Designing a minibinder against proteasome assembly chaperone 3

The binder covers a largely hydrophobic face of beta sheet on proteasome assembly chaperone 3 from aphids (Aphidomorpha). Phenylalanine, leucine, valine and isoleucine side chains make up much of this surface, along with several charged residues and a loop whose backbone is open to hydrogen bonding. All structures and binding outcomes here are computed, and none is measured.

Target sequence: MKFKTVAALLDGVHTDFVASVFEDTTFIAVTQNSKLGTLYLVKPESCTLEEQGYDIKVLFGREDDNQTSSIVSLMRALNVNSKTIISLMIENTNFRTLRAVQQVLSTLI

Starting binder, 88 residues: MTPKELVKKAIKNGGTITPKEYAKEFKGFSPSELLEAVAEYTDEDKEKIIEVSGTLKIEDDKLIISKTLIFKDNPDKPKTVSIIFPAN

Folding the sequences together gives this model.
């Protein structure tokens, strides 16, 4: 059992990316300044839906609608269909930054 | 033993859960069960908790995930639980 990690600069900010795919769960963390932000448990809804929906629960921290929207977009772009534990702690979340996050995470999962 | 019971045991013993303890103590547990148990951990004095924080550190080939509880009545004695996973 190993977690895959990589570091990169997002808009000049050192960013650590962590991912692991377990049998039943995917773990994803993106952090700047070693902070583990709100930790979400995200479960895909039934596979019978036209568009993949997700059920989101806060495991730890405070829920933020912008974070949850970003998390859903990332999971769809990465085609993650398993239960996921995820934290996205990035100073600036915009379309360009989230696309960069998706590109880096795709190399880890 | 459950993942929640292991977390409580680890806090009594300094709050660190290592790959060796993980393999020994959690026979058959997935890593996600341990992560969820740490994430959901609280204390008997949960009403006195004024701050909960988390950190994630990458040191060489280790990933260290920590959760810290700070208490109103005793802010100088936080409780921390850490999990160390092999990485890369």
């Amino acid at each position: 059992m190993k977690f895959k990690t990589v570091a990169a600069l997002l808009d000049g900010v050192h960013t650590d990316f962590v991912a692991s795919v377990f049998e039943d769960t995917t773990f994803i963390a993106v952090t700047q300044n070693s902070k583990l932000g709100t930790l979400y448990l995200v479960k895909p809804e039934s596979c019978t839906l036209e568009e993949q929906g997700y059920d989101i629960k806060v495991l730890f921290g405070r829920e933020d609608d912008n974070q949850t929207s970003s998390i859903v977009s990332l999971m769809r772009a990465l085609n993650v269909n398993s239960k996921t534990i995820i934290s996205l702690m990035i100073e600036n979340t915009n379309f360009r930054t989230l696309r960069a996050v998706q590109q880096v995470l795709s190399t880890l999962i | 033993m459950t993942p929640k019971e292991l977390v409580k045991k680890a806090i009594k013993n300094g709050g660190t859960i290592t790959p060796k303890e993980y393999a020994k103590e959690f026979k058959g547990f997935s890593p996600s069960e341990l992560l969820e148990a740490v994430a959901e951990y609280t204390d008997e004095d949960k009403e006195k908790i004024i701050e909960v924080s988390g950190t994630l550190k990458i040191e060489d080939d280790k990933l260290i995930i920590s959760k810290t509880l700070i208490f109103k009545d005793n802010p100088d004695k936080p409780k921390t639980v850490s999990i160390i996973f092999p990485a890369n």

Target residues are always marked as such, and all others belong to the binder. At the start, the binder's third helix lays P31, L35 and A39 against the sheet, while E36 and E40 form salt bridges with target K83 and K57. In its first strand, G54 and L56 make backbone hydrogen bonds with target L36 and S34. Two more strands add hydrophobic contacts. Each round alters the working design, meaning the best so far, and is compared with it. Because changes arrive in groups, the reasons offered are inferences.

Round 1 makes T42Q, K67L, L69F and F85L. K67 lies against target F60 and F85 against target M1 and F3, while T42 and L69 have no lasting contact. Predicted binding is greatly improved. Q42, L67 and F69 gather around target F60, Q42 hydrogen bonds to the backbone of target G61, and L85 meets target F22 and F27. Burying the ring of target F60 is a plausible source of the gain, though no change is tested alone. All four are carried forward.

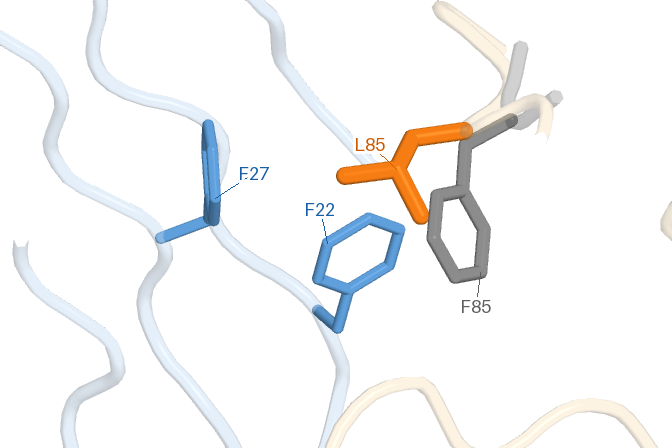
F85L beside target F22 and F27, with the old binder laid onto the new pose, the old side chain gray, the new one orange and target residues blue. These views use one predicted model apiece and draw its polar contacts as dashes; the description keeps to bonds found in a majority of the models.

Round 2 tries I50Q, T55S, L56F and E59D. L56 rests on target L36, while I50 grazes target R62, T55 the target loop from S34 to L36, and E59 target F3. Computed binding goes down sharply. F56 touches target T31, S34 and L36 but lacks the backbone hydrogen bond, and I58 and L63 both leave target V18. The larger ring may wedge the strand away from the target.

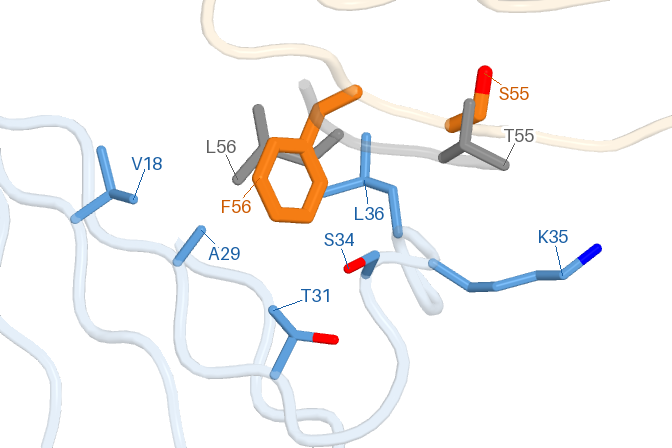
L56F and T55S with target V18, T31, S34 and L36.

Round 3 brings G54E, I58V and P86I. G54 pairs with the backbone of target L36, I58 covers target T5, D16 and V18, and P86, in a loop, touches target M1 and F22. The set is predicted to be strongly deleterious. The binder can no longer be placed reliably, so contacts offer no explanation, although a charge beside hydrophobic target L36 could be costly.

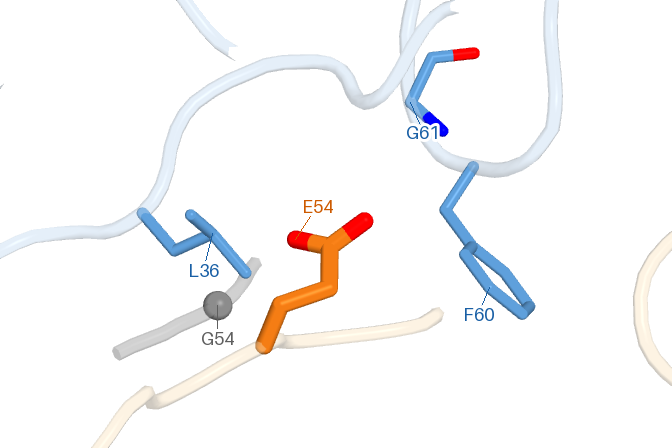
G54E with target L36, F60 and G61.

Round 4 combines Q42I, S53W and L56S. Q42 engages target F60 and G61, S53 brushes target F60, and L56 holds target S34 and L36. These changes are expected to reduce affinity greatly. The modelled complex is too uncertain to read, but isoleucine cannot make glutamine's side-chain hydrogen bond, and serine lacks leucine's hydrophobic bulk.

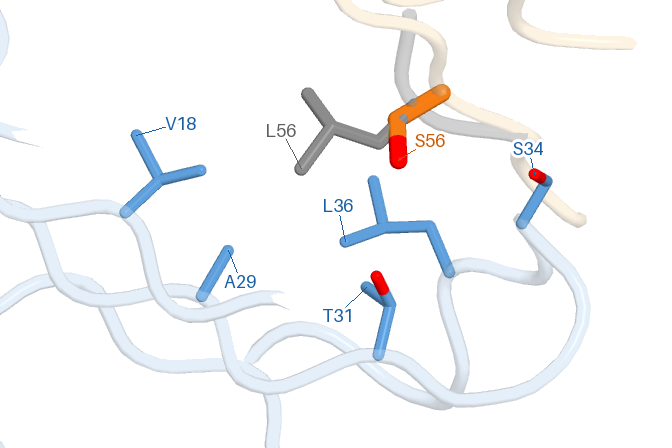
L56S with target V18, T31, S34 and L36.

Round 5 introduces V52I, P86W and N88F. V52, in the first strand, sits against target F60, P86 touches target M1 and F22, and N88 grazes target M1. Predicted binding is much reduced. I52 adds contact with target G61, but neither new ring settles on the target, and positions 85 and 86 both lose target F22. The binder's tail seems to gain bulk without burying it.

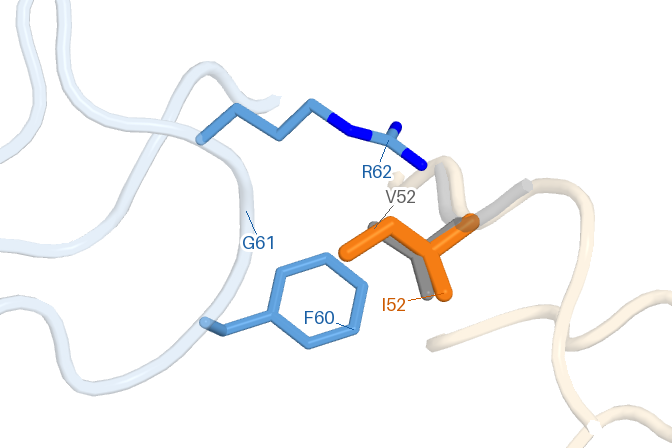
V52I with target F60, G61 and R62.

Round 6 makes S30D, G54R, L63V and F69L. S30 lies near target D24 and G54 pairs with target L36. In the second strand, L63 covers target F3, V18 and F27, and F69 meets target F60. Computed binding goes down steeply, and the binder shifts. R54 reaches target L39, F60 and G37 but gives up its backbone pairing. V63 keeps only target F3, L69 loses contact, and D30 sits near the like charge of target D24. Any of these losses, or the repulsion, could outweigh the arginine's new contacts.

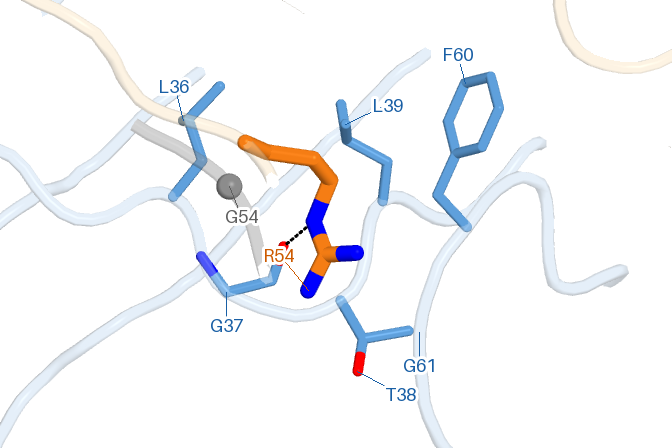
G54R with target L36, G37, L39 and F60.

Round 7 tests S53E, T55S and L67V. S53 and T55 only skim the target, whereas L67 leans on target F60. The combination is predicted to weaken binding considerably. V67 still reaches that ring, but F69 no longer does, and E53 finds no partner. A shorter side chain at 67 may loosen the cluster around target F60.

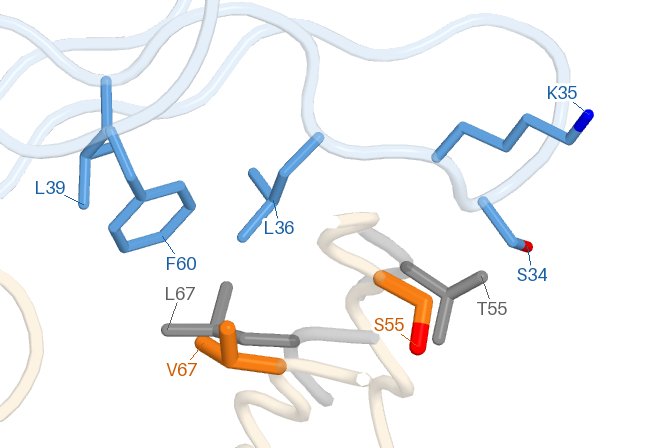
T55S and L67V with target S34, K35, L36 and F60.

Round 8 applies G54A, L63V and I65A. G54 pairs with target L36, L63 spans target F3, V18 and F27, and I65 also touches target F27. Predicted binding is greatly reduced. A54 preserves the backbone bond, but V63 retains only target F3, A65 loses contact, and the binder shifts. Trimming two neighbouring side chains probably leaves a hollow that new tail hydrogen bonds to target K2 and F3 do not offset.

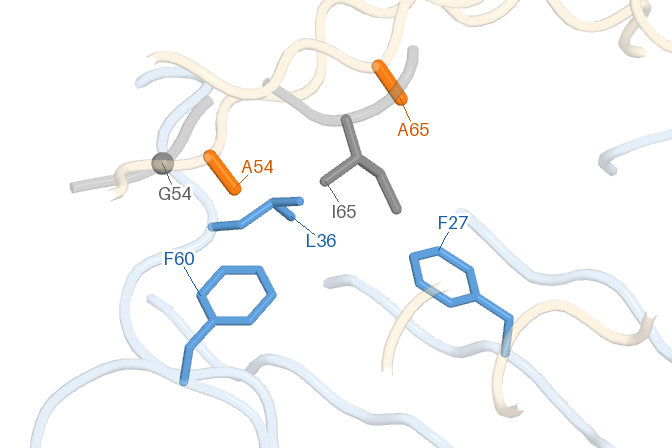
G54A and I65A with target F27, L36 and F60.

Round 9 tries P31L, V38I, S53E and A87P. P31 rests on target F22 and A87 on target F3, while V38 and S53 just reach target F60. The group is predicted to be highly deleterious. L31 adds target F27 and I38 settles on target F60, but E53 and P87 make no lasting contact, and E36 swaps its salt bridge from target K57 to K83. These mixed contacts do not explain the result, though S53E also features in the drop of round 7.

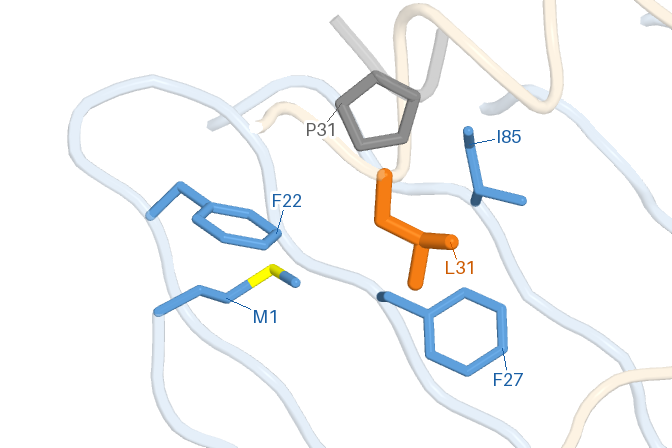
P31L with target M1, F22, F27 and I85.

Round 10 brings L35V, V52S and L85V. L35 sits among target L39, L59 and I85, V52 on target F60, and L85 on target F22 and F27. Computed binding goes down markedly. V35 loses target L59 and V85 merely brushes target M1 and F3, while S52 stays by target F60. All three side chains are smaller and probably bury less hydrophobic surface.

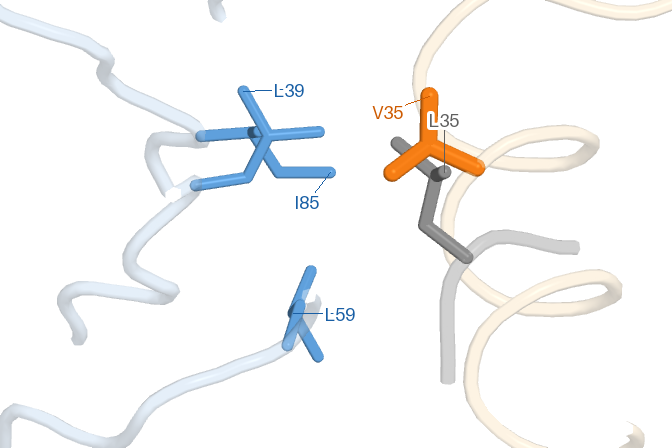
L35V with target L39, L59 and I85.

Round 11 makes L35Y, E36M and E59Q. L35 contacts target L39, L59 and I85, E36 touches target L41 and pairs with target K57, and E59 grazes target F3. The changes are expected to reduce affinity substantially. Y35 now meets target F27 and L39, while L63 and I65 lose target F27. M36 reaches target L59 but cannot form a salt bridge. Tyrosine may be too large here, crowding the second strand off the target.

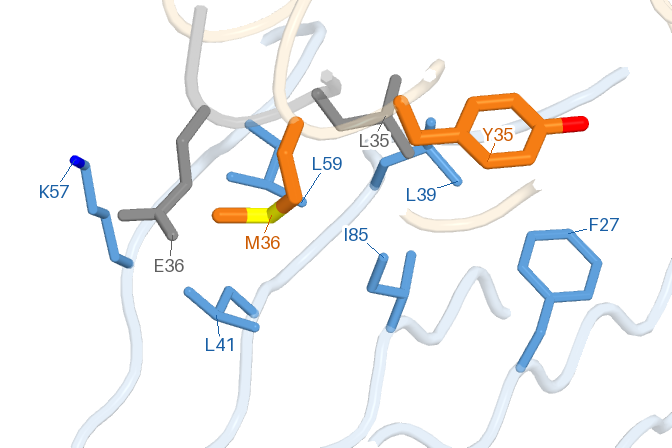
L35Y and E36M with target F27, L39, K57 and L59.

Round 12 combines P31L, S32L and A87P. P31 touches target F22, S32 hydrogen bonds to target K83, and A87 touches target F3. Predicted binding is improved. L31 lies against target F27 and I85, and L32 against target L41 and I85, while P87 makes only faint contact. The broader hydrophobic face at the start of the helix seems to repay the loss of polar links to target K83 and K57. Round 9 also contains P31L and A87P, so the difference lies in adding S32L, omitting V38I and S53E, or both. The three changes join the working design.

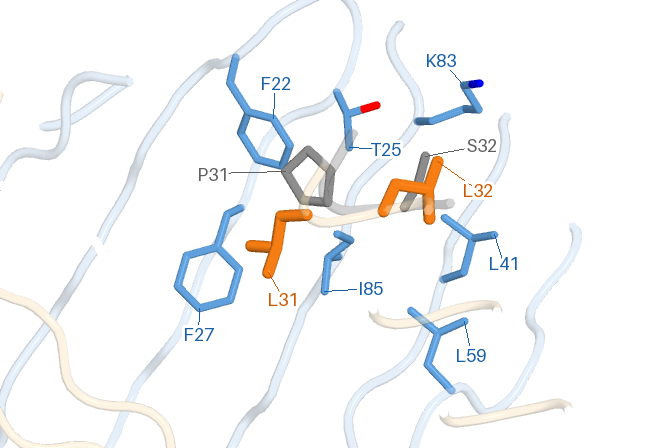
S32L and P31L with target F27, L41, K83 and I85.

Round 13 introduces G54Q, T55H and L63N. G54 pairs with target L36, T55 skims target S34 and L36, and L63 covers target F3 and V18. The set is predicted to weaken binding greatly. Q54 keeps the backbone bond and adds one to target G37, and H55 meets target S34 and K35. However, N63 hardly reaches the sheet, and Q42 loses its bond to target G61. Extra contact at the loop apparently cannot make up for these losses.

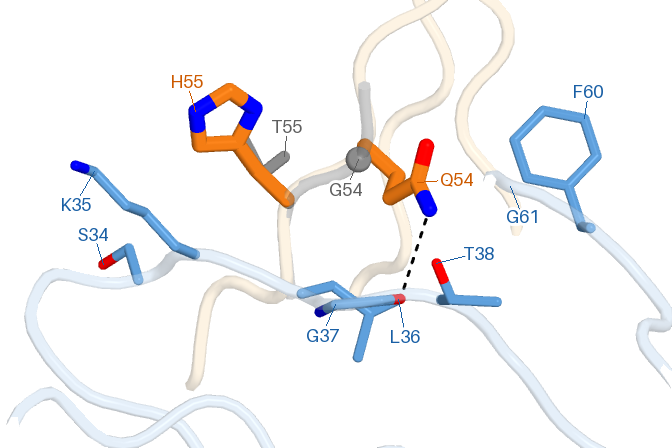
G54Q and T55H with target S34, K35, L36, G37 and F60.

Round 14 tests L32S, Q42L, K48D and L85F. L32 contacts target L41 and I85, Q42 bonds to target G61, L85 touches target M1, and K48 has no regular partner. Computed binding goes down a long way. S32 loses target L41 and L42 trades its hydrogen bond for contact with target F60, while F85 meets target F22. L31 also leaves target I85, and L35 leaves target L59. The helix appears less well seated, which is consistent with a role for L32 but does not isolate it.

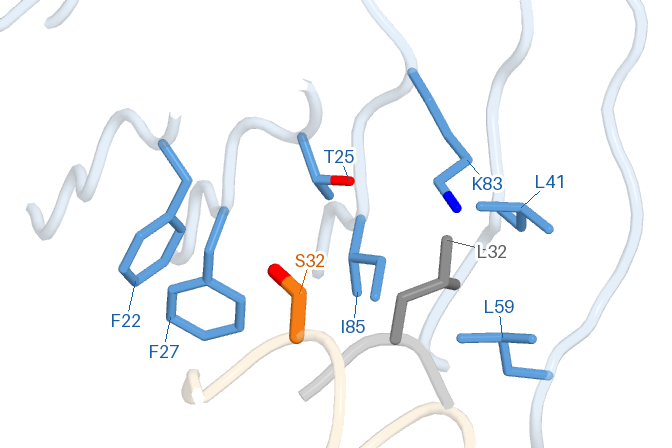
L32S with target T25, L41, K83 and I85.

Round 15 applies L35D, V52Y, L56N and D61I. L35 sits among target L39, L59 and I85, V52 on target F60 and G61, and L56 on target F27 and L36, while D61 brushes target F3. Predicted binding is severely reduced, and no dependable arrangement of the complex emerges. The cost of burying aspartate among hydrophobic side chains is one likely factor.

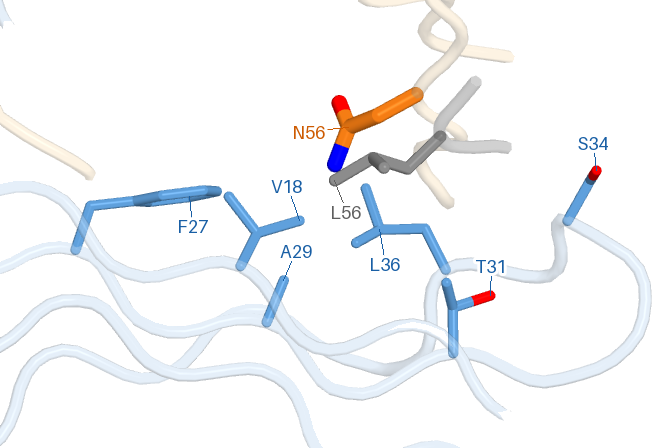
L56N with target F27, S34 and L36, the variant laid onto the earlier design's pose.

Round 16 makes E36L, V52N, L67S and N88V. V52 and L67 both press on target F60, whereas E36 and N88 now touch the target only lightly. The changes are predicted to be strongly deleterious. The binder's placement is uncertain, leaving no contacts to interpret, but asparagine and serine would probably make a poor cover for an aromatic ring.

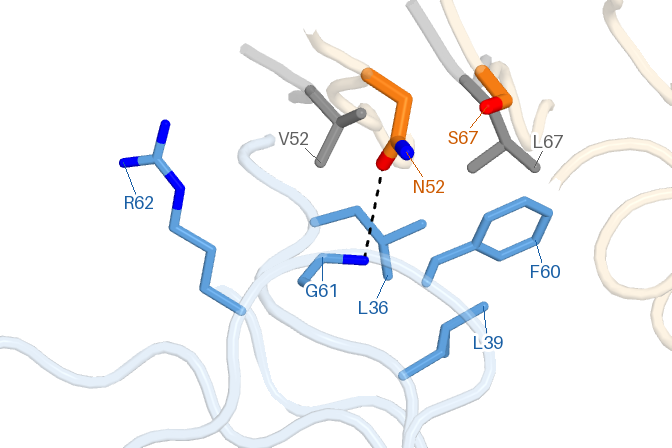
V52N and L67S with target L39, F60 and G61.

Round 17 tries I50K, V52K, T55S and L67Y. V52 and L67 flank target F60, I50 grazes target R62, and T55 skims target S34 and L36. This group is expected to reduce affinity sharply. K52 and Y67 still touch the ring, but Q42 loses its bond to target G61, L31 leaves target I85, and L35 leaves target L59. The longer side chains may prop the helix away from the sheet.

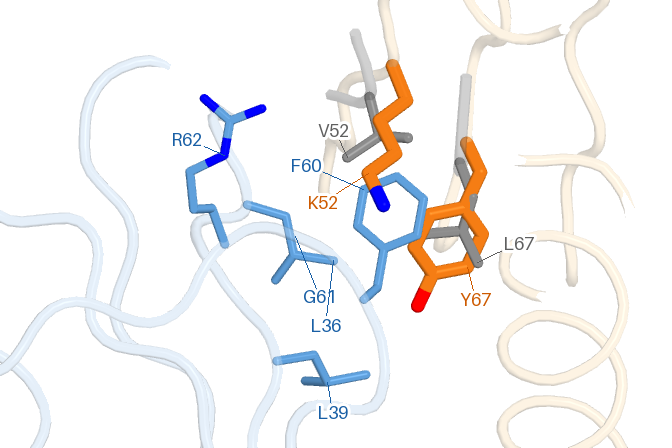
L67Y and V52K with target F60, G61 and R62.

Round 18 brings L56A, D61E, L63K and F69R. L56 rests on target F27 and L36, L63 on target F3 and V18, and F69 on target F60, while D61 lies near target F3. Computed binding goes down heavily. No trustworthy complex is modelled, so the cause is uncertain, although the changes shrink one hydrophobic contact residue and put charges in place of two others.

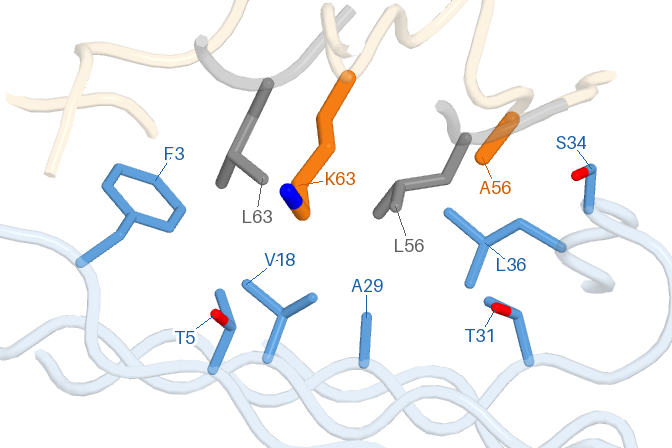
L56A and L63K with target F3, V18, S34 and L36.

The best design overall is the one from round 12. It carries P31L, S32L, T42Q, K67L, L69F, F85L and A87P. Its interface is modelled with confidence, and its predicted binding is greatly improved over the start.

Final sequence: MTPKELVKKAIKNGGTITPKEYAKEFKGFSLLELLEAVAEYQDEDKEKIIEVSGTLKIEDDKLIISLTFIFKDNPDKPKTVSIILPPN

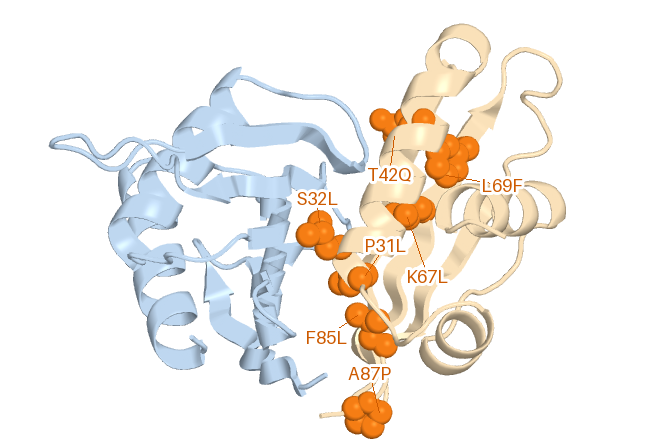
The whole final complex, with the target pale blue, the binder pale orange and the side chains that differ from the start as orange spheres.

Against this target, the predictions favor a close-fitting hydrophobic face held in register by a few hydrogen bonds to the target's backbone. On the helix, leucines at 31, 32 and 35, together with A39, cover target F27, L39, L41, L59 and I85. V52, L67 and F69 enclose target F60, and glutamine at 42 bonds to neighbouring target G61. Glycine at 54 and leucine at 56 pair with the backbone of target L36 and S34, while the branched side chains of I58, L63 and I65 cover the sheet around target F3, V18 and F27.

With the caution that no change is tested alone, the predictions favor keeping these hydrophobic side chains at their present size and leaving position 54 as glycine. They argue against polar or charged replacements at 35, 52, 56, 63, 67 and 69, against larger rings at 35, 56 and 67, and against bulky additions to the tail.